# Minibinder mutations against a bacterial DUF1311 protein

The target was a DUF1311 domain-containing protein from bacteria, and the sequence used may represent a single domain. Its binding site combined helical surfaces with neighbouring loops, presenting a mixture of hydrophobic, polar and charged residues.

Target sequence: MPLFALALFLQSAEPVSCPGVDTPSVDACASADLAAADAELNRYYQAAMRRLRSEGEEQTAKELVEAQRAWIRYRDAECGSVYQNWSGGTIRTLMGITCRTRLTKLRTHVIWSHWLTYMDSTPPILPRPDLTSVLPDKAREARP

Starting minibinder, 63 residues in length: MKRRFDPGNPEDEALFQELRRELVEAVRSGEVVNKADAYAFLKRLMKDEDDVDSEDSIGKFMQ

Predicted complex (target, then binder):
């Protein structure tokens, strides 16, 4: 299947207006953001695993499997703490979901940095992940 | 002097929904990641609201 056809299939889920004004619509939109970040992490993780195996780095690949498992447990615990910190607020679920999205995008960059780059000027196996939404430009908000 | 937020007042409810809409987008975009960010963000949005107590309105989001 060509990559272009796969991308068209993933885009068939538009015209949901995001954000909606009610809590279920907001949570559904945030969950879609997380699903997209999860899919991107999986794409980078699988590329890292393919590279390690193709280079005969079987022990390294085995340890990366364990690192990914430990990271999943870490993400769940960390974002569970964020969720609890907002226990009385109307955006509690949103905060938990966006915590997971934020950590997932950061993890994708770590995998890219460790496994999908070269020491020389050879282009990376996959593009550098975009961290714009993880590192907001706070200097621009609320400027009169 | 500013008055307390009244959820039965349509203007106050509209303000709350606008603040919620803006806050949700800021959270999804990564601009707001914690309570300090949320507080500062909402204070900036409310700088022109002269008739409603900003601390009371913000408290509805923070608990």
């Amino acid at each position: 299947m060509p990559l272009f056809a796969l991308a068209l299939f993933l885009q068939s889920a538009e015209p949901v207006s995001c954000p909606g004004v009610d809590t279920p619509s907001v949570d559904a939109c945030a969950s879609a953001d997380l699903a997209a970040a999860d899919a991107e992490l999986n794409r980078y993780y699988q590329a890292a695993m393919r590279r390690l195996r193709s280079e005969g780095e079987e022990q390294t690949a085995k340890e990366l499997v364990e690192a990914q498992r430990a990271w999943i447990r870490y993400r769940d615990a960390e974002c569970g703490s964020v969720y609890q910190n907002w226990s009385g607020g109307t955006i509690r679920t949103l905060m938990g979901i966006t915590c997971r999205t934020r950590l997932t995008k950061l993890r994708t960059h770590v995998i890219w940095s460790h496994w999908l780059t070269y020491m020389d000027s050879t282009p990376p196996i996959l593009p550098r992940p975009d961290l714009t939404s993880v590192l907001p430009d706070k200097a621009r908000e609320a400027r009169p | 002097m500013k008055r307390r937020f009244d959820p039965g007042n349509p203007e106050d409810e509209a303000l709350f929904q606008e603040l919620r809409r803006e806050l949700v987008e800021a959270v999804r975009s990564g601009e707001v990641v914690n309570k300090a960010d949320a507080y500062a963000f909402l204070k900036r949005l409310m700088k022109d609201e002269d008739d409603v107590d900003s601390e009371d309105s913000i408290g509805k989001f923070m608990q």

All structures were computed, and any gain, loss or retention of binding was likewise assessed by calculation rather than measured. Each mutant was made from, and compared with, the best design so far, called the baseline.

## The face of binder helix 1

The first mutant combined V24L and A38S, and the modelled interface deteriorated sharply. Binder V24 had nestled against target P19, V26 and L94, while A38 in binder helix 2 only grazed target W86. The mutant could not be placed reliably. Leucine may have crowded the valine's niche, but neither mutation was tested alone.

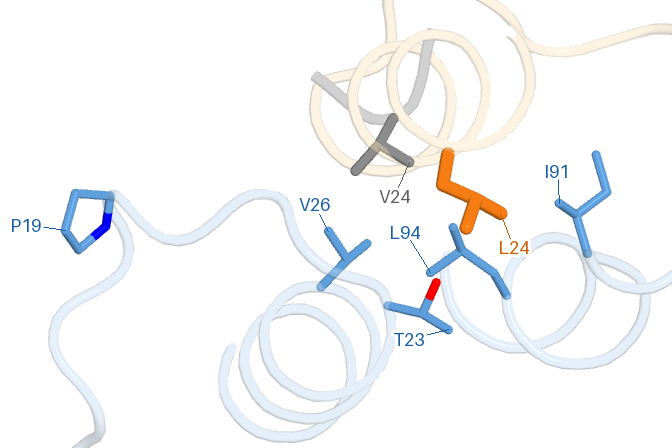
V24L beside target P19, V26 and L94, with the old side chain in gray, the new one in orange and target residues in blue. Only one of the repeated predictions is pictured each time, with dashes for its possible hydrogen bonds; the text counts only contacts that most of the models share.

R20Y with Q63S left the modelled interface about the same, and the baseline was retained. Binder R20 had hydrogen-bonded to target T23 and T90; tyrosine kept the T23 bond and leaned on target V21. At the binder's C-terminus, S63 exchanged packing against target G88 for a backbone-to-backbone hydrogen bond with target G89. Gains and losses may have balanced.

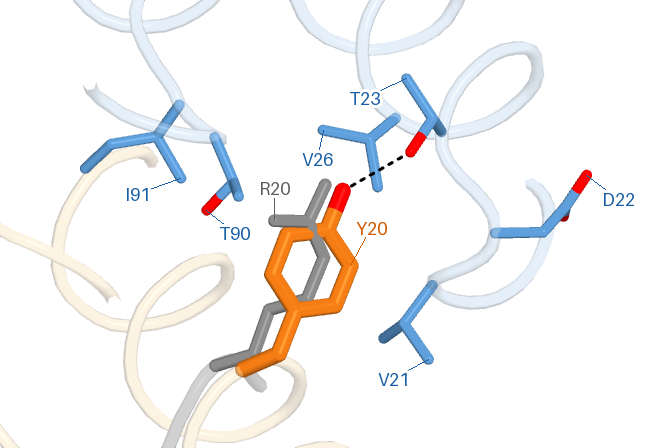
R20Y with target V21, T23 and T90.

R28M also made little difference to the quality of the modelled interface and was not adopted. Arginine had touched target C29 and formed a salt bridge with target D33. In a shifted pose, methionine lay against target T98, T101, R102 and K105, with a backbone hydrogen bond to R102. Binder R20 gained a salt bridge to target D27, while binder V24, V27 and V33 lost some packing. The new contacts apparently compensated for the old.

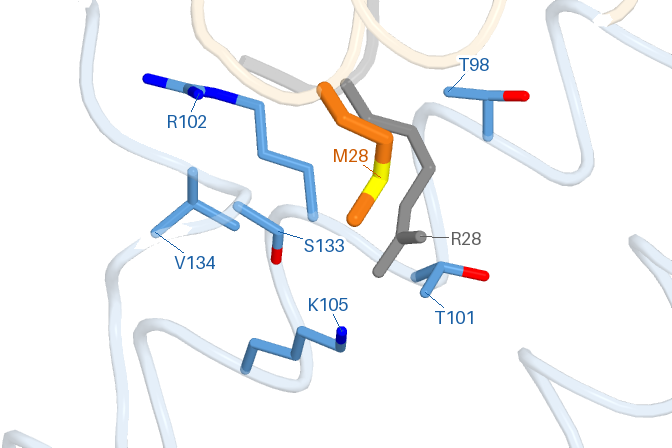
R28M near target T98, T101, R102 and K105, with the old binder superimposed on the new pose.

With R20H alone, the modelled interface deteriorated. Arginine's hydrogen bonds to target T23 and T90 gave way to an uncertain binding position. Since the tyrosine mutant had been tolerated, histidine's shorter reach seemed a likelier cause than loss of charge.

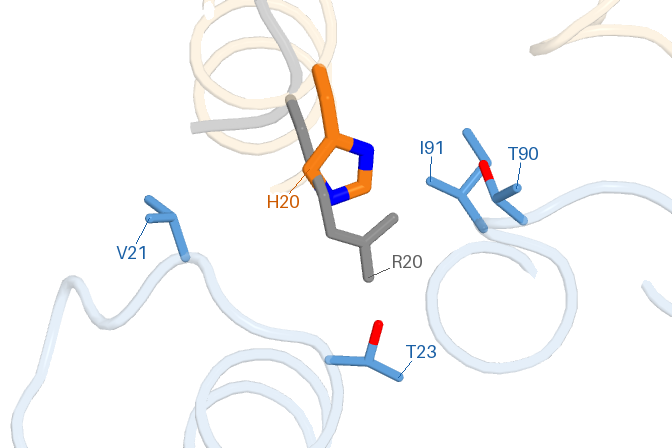
R20H with target V21, T23, T90 and I91.

A large deterioration of the modelled interface followed R28F, S29Y, G30D and F41N, and no dependable pose emerged. Phenylalanine could not reproduce the salt bridge to target D33, although methionine had managed without it. Binder S29 and G30 had only brushed the target near S133, and binder F41 had made no lasting contact. Replacing a loop glycine or an aromatic residue in helix 2 might have disturbed the binder's own fold.

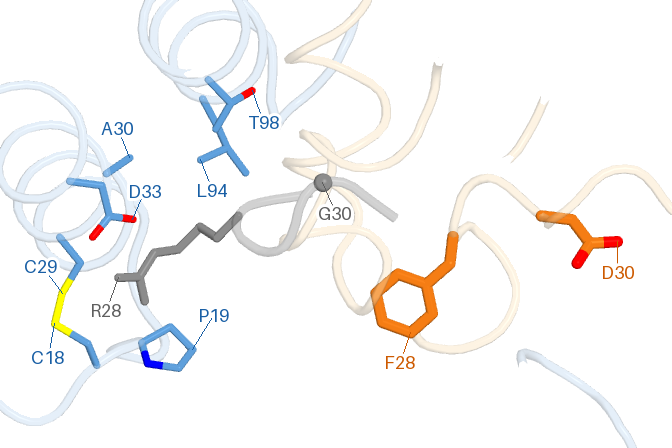
R28F and G30D overlaid on the earlier pose, with target C29, D33 and T98.

## The binder's C-terminus and polar contacts

M62I together with Q63N improved the modelled interface, and this mutant became the baseline. In binder helix 3, isoleucine rested on target W86 as methionine had. The terminal asparagine only skimmed target G88 and G89, whereas glutamine had packed against G88. A more rigid, branched side chain may have suited the tryptophan ring, but the contacts did not show which mutation helped.

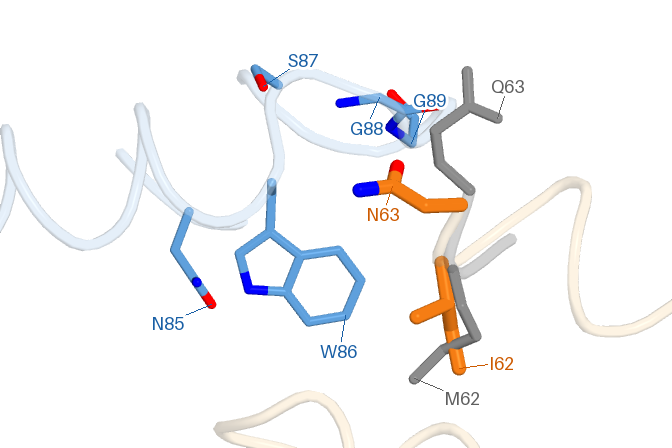
M62I and Q63N beside target W86, G88 and G89.

The next mutant carried R20Q, R21E, L23S and E31Y, and its modelled interface deteriorated severely. In the baseline, binder R20 hydrogen-bonded to target T23 and the backbone of target V21. Binder R21 and L23 lay against target V21 and I91, respectively, and binder E31 grazed target P136 and K138. The mutant had no clear placement. One plausible cost was that small, polar serine could not cover the hydrophobic I91.

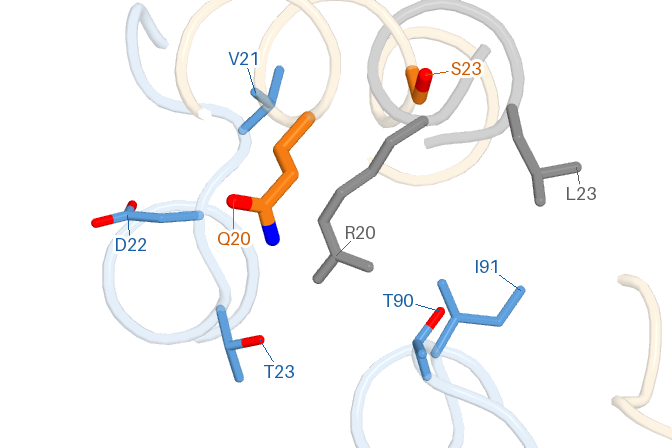
R20Q and L23S overlaid on the earlier pose, near target V21, T23 and I91.

Pairing R20E with R28K made the modelled interface deteriorate greatly. The arginines had supplied hydrogen bonds to target V21 and T23 and the salt bridge to target D33; without them, the pose was unresolved. Lysine preserved the positive charge, whereas glutamate both shortened the side chain and reversed its charge. That made R20E the stronger suspect, although it was not isolated.

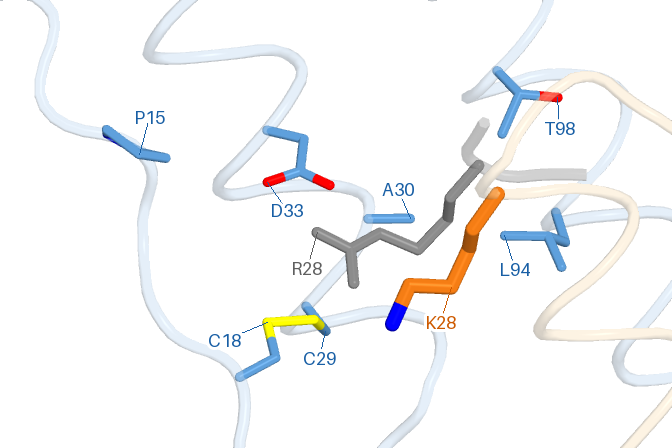
R28K with target C29, A30 and D33.

R20A, R28Q, S29T and A38L likewise produced a steep deterioration in the modelled interface, with no trustworthy pose. Alanine could not offer side-chain hydrogen bonds to target V21 and T23, nor could neutral glutamine form a salt bridge with target D33. The other mutations added bulk at faint contacts with target S133 and W86. Losing both arginines again may have contributed.

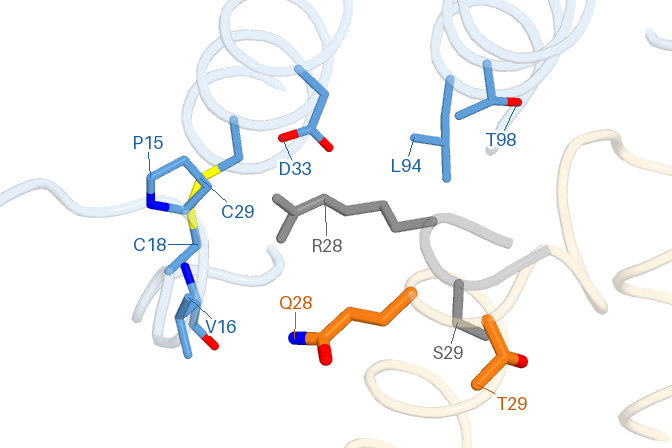
R28Q and S29T overlaid on the earlier pose, with target C18, C29 and D33.

When R28E, K35P, K60Y and N63Q were combined, the modelled interface deteriorated drastically. Binder R28 had paired with target D33, and K35 in binder helix 2 had hydrogen-bonded to the backbone of target N85 while lying along N85 and W86. Binder K60 and N63 had only skirted the target loop around G89. No reliable complex was obtained, but glutamate could have repelled D33, and proline lacked lysine's hydrogen-bond donor.

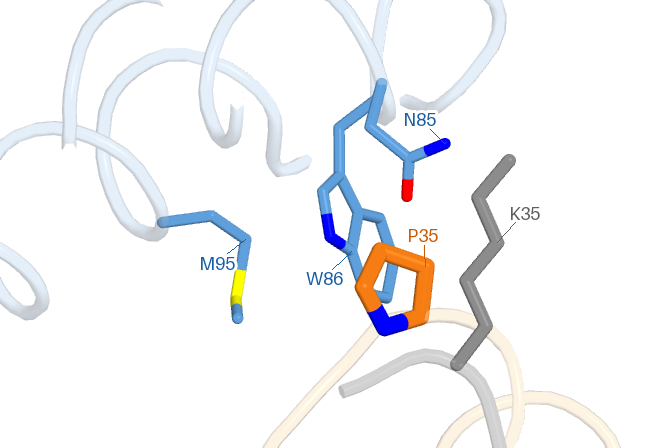
K35P overlaid on the earlier pose, beside target N85, W86 and M95.

## The connecting loop and the interface rim

The modelled interface improved with E25A, S29A, V33I and K60R, all of which were carried forward. In the loop after binder helix 1, I33 kept valine's packing against target R102. Binder position 25 still had no regular contact, while positions 29 and 60 remained marginal, the former near target S133 and the latter near target G89 and T90. The unchanged contacts left the gain unexplained, though helix-favouring alanines or the larger isoleucine could have helped.

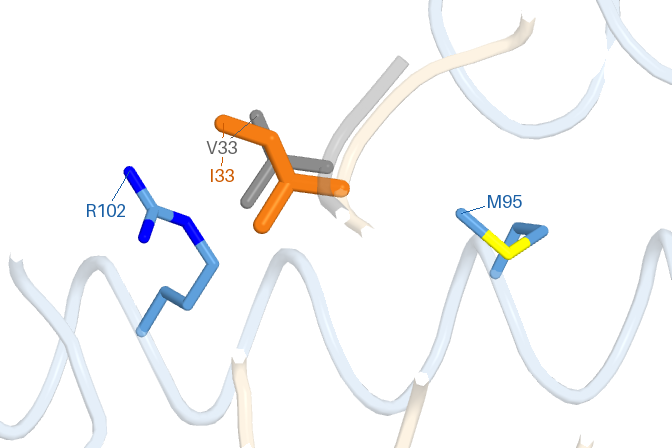
V33I with target M95 and R102.

Adding F16Y and E22P improved the modelled interface again and set a new baseline. In binder helix 1, phenylalanine had scarcely reached target T90, whereas tyrosine, with its added hydroxyl, hydrogen-bonded to it and packed against it. Binder position 22 had no persistent target contact before or after. The new bond was a plausible explanation, although proline might also have altered the helix.

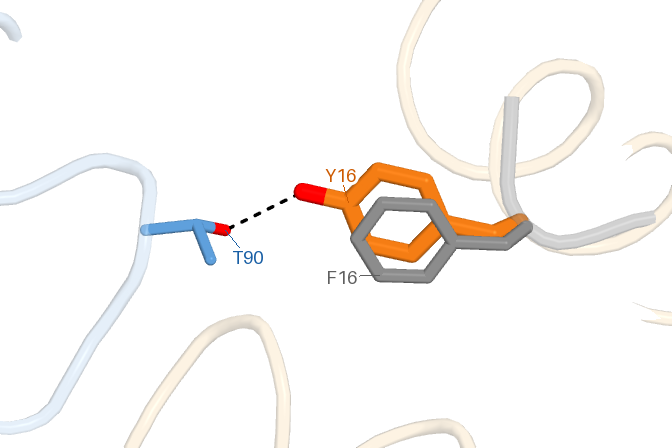
F16Y beside target T90.

S57I on its own brought an improvement in the modelled interface and joined the baseline. Neither serine nor isoleucine at this position in binder helix 3 made steady contact with the target. The effect was therefore presumably indirect, perhaps through packing within the binder.

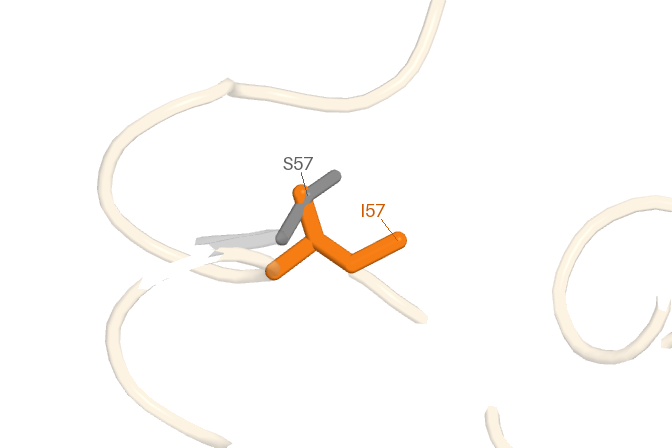
S57I, with no target residue close enough to be drawn.

## The surface around target W86, I91 and R102

With L23D and I62M, the modelled interface deteriorated heavily. Binder L23 had covered target I91 and binder I62 had met target W86, but the mutant found no convincing pose. Methionine at position 62 had been compatible with the starting complex, so placing a charged aspartate against hydrophobic I91 was probably the larger penalty.

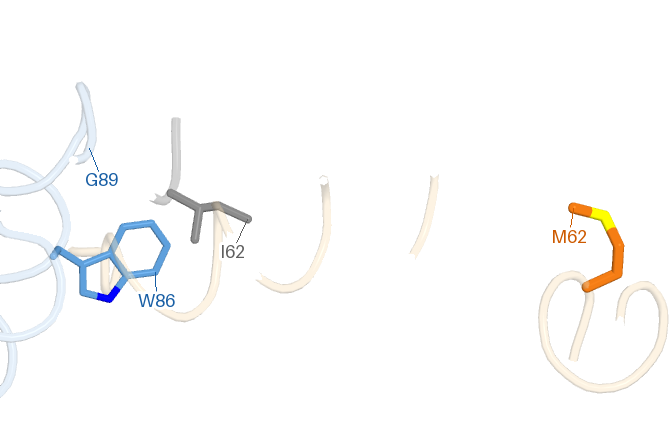
I62M overlaid on the earlier pose, near target W86 and G89.

E11D, I33K, K35P and N63Q together caused a major deterioration of the modelled interface. Binder K33 still lay against target R102 but brought like charges together. Binder P35 retained contact with target W86 while losing lysine's hydrogen bond and packing with target N85. Binder Q63 gained a backbone hydrogen bond to target G88, and binder position 11 remained without steady contact. Repulsion and the loss at N85 probably outweighed the gains.

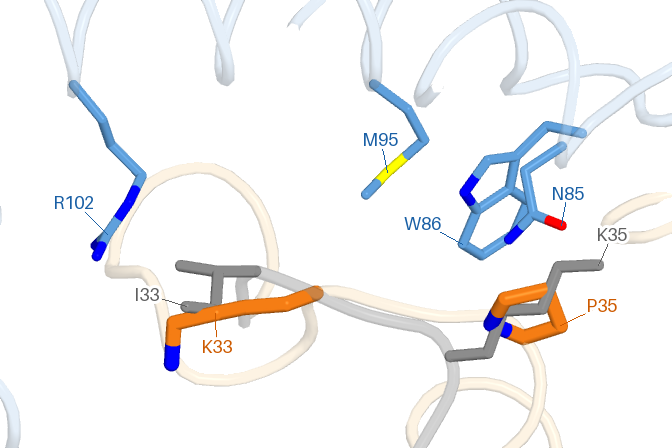
I33K and K35P with target N85, W86, M95 and R102.

The modelled interface deteriorated sharply in the mutant bearing R20N, L23F, R28N and K35N. By then binder R20 only grazed target V26, but binder L23 still met target I91, R28 engaged target C29 and D33, and K35 held target N85 and W86. The mutant's placement was uncertain. Short, neutral asparagines may have failed to span these gaps, and phenylalanine may have fitted poorly against I91.

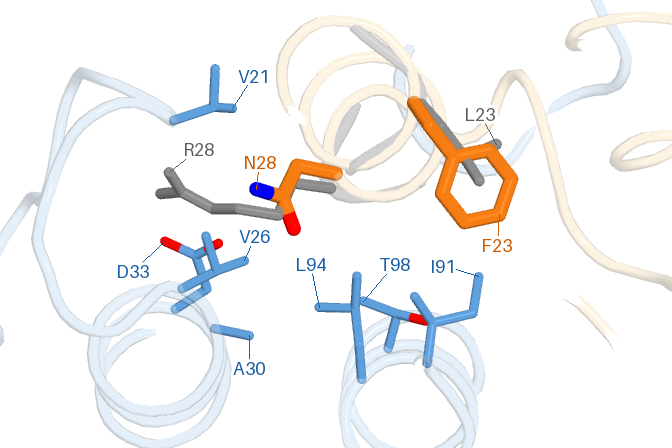
R28N and L23F overlaid on the earlier pose, with target D33, I91 and L94.

Y16K, V27L, A29V and K35M made the modelled interface deteriorate greatly, leaving no credible pose. Binder Y16 and K35 had hydrogen-bonded to target T90 and N85, respectively. Binder V27 had sat among target L94, M95 and T98, while binder A29 hardly met target S133. Methionine's side chain could not donate lysine's bond, and leucine may have overfilled the valine's space, but the individual effects were not separated.

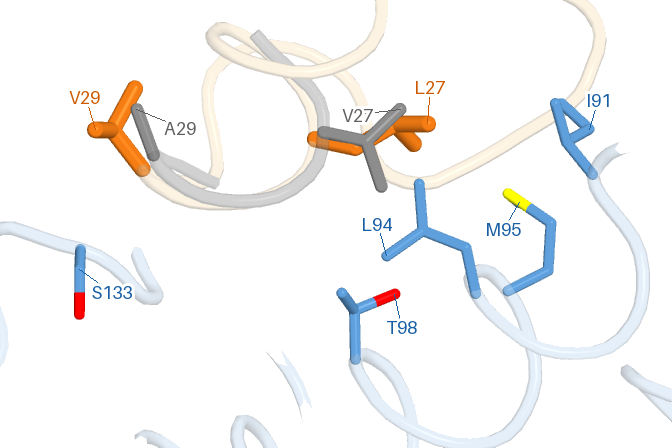
V27L and A29V with target L94, M95, T98 and S133.

## The interface as a whole

The best design was the baseline reached with S57I, whose modelled interface was confidently predicted and greatly improved over the start. It carried F16Y, E22P, E25A, S29A, V33I, S57I, K60R, M62I and Q63N.

Final sequence: MKRRFDPGNPEDEALYQELRRPLVAAVRAGEVINKADAYAFLKRLMKDEDDVDSEDIIGRFIN

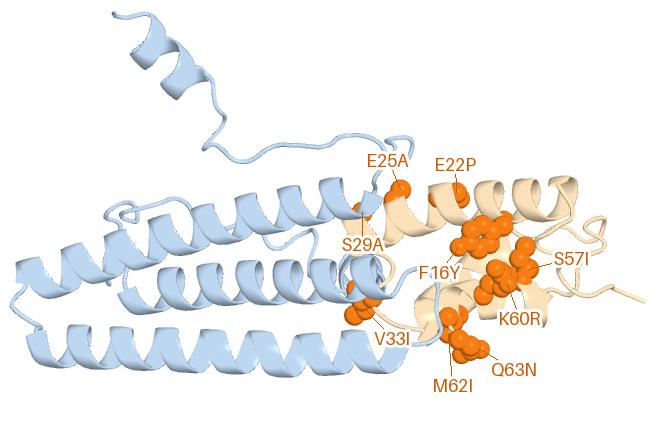
The final complex, with the target in pale blue, the binder in pale orange and side chains that differed from the start as orange spheres.

The predictions favoured an aliphatic face on binder helix 1, with L23 against target I91, V24 against target V26 and L94, and V27 against target L94, M95 and T98. Isoleucines at binder positions 33 and 62 extended the packing to target R102 and W86. Around these, the preferred polar pairings were binder Y16 with target T90, binder R28 with target D33, and binder K35 with the backbone of target N85. The backbones of binder R60 and F61 also hydrogen-bonded to target T90, and position 28 tolerated methionine in a shifted pose.

On evidence drawn mostly from combined mutations, the predictions favoured avoiding polar or aromatic residues at binder position 23, leucine at 24 or 27, positive charge at 33, short or acidic side chains at 20 and 28, and loss of the lysine at 35.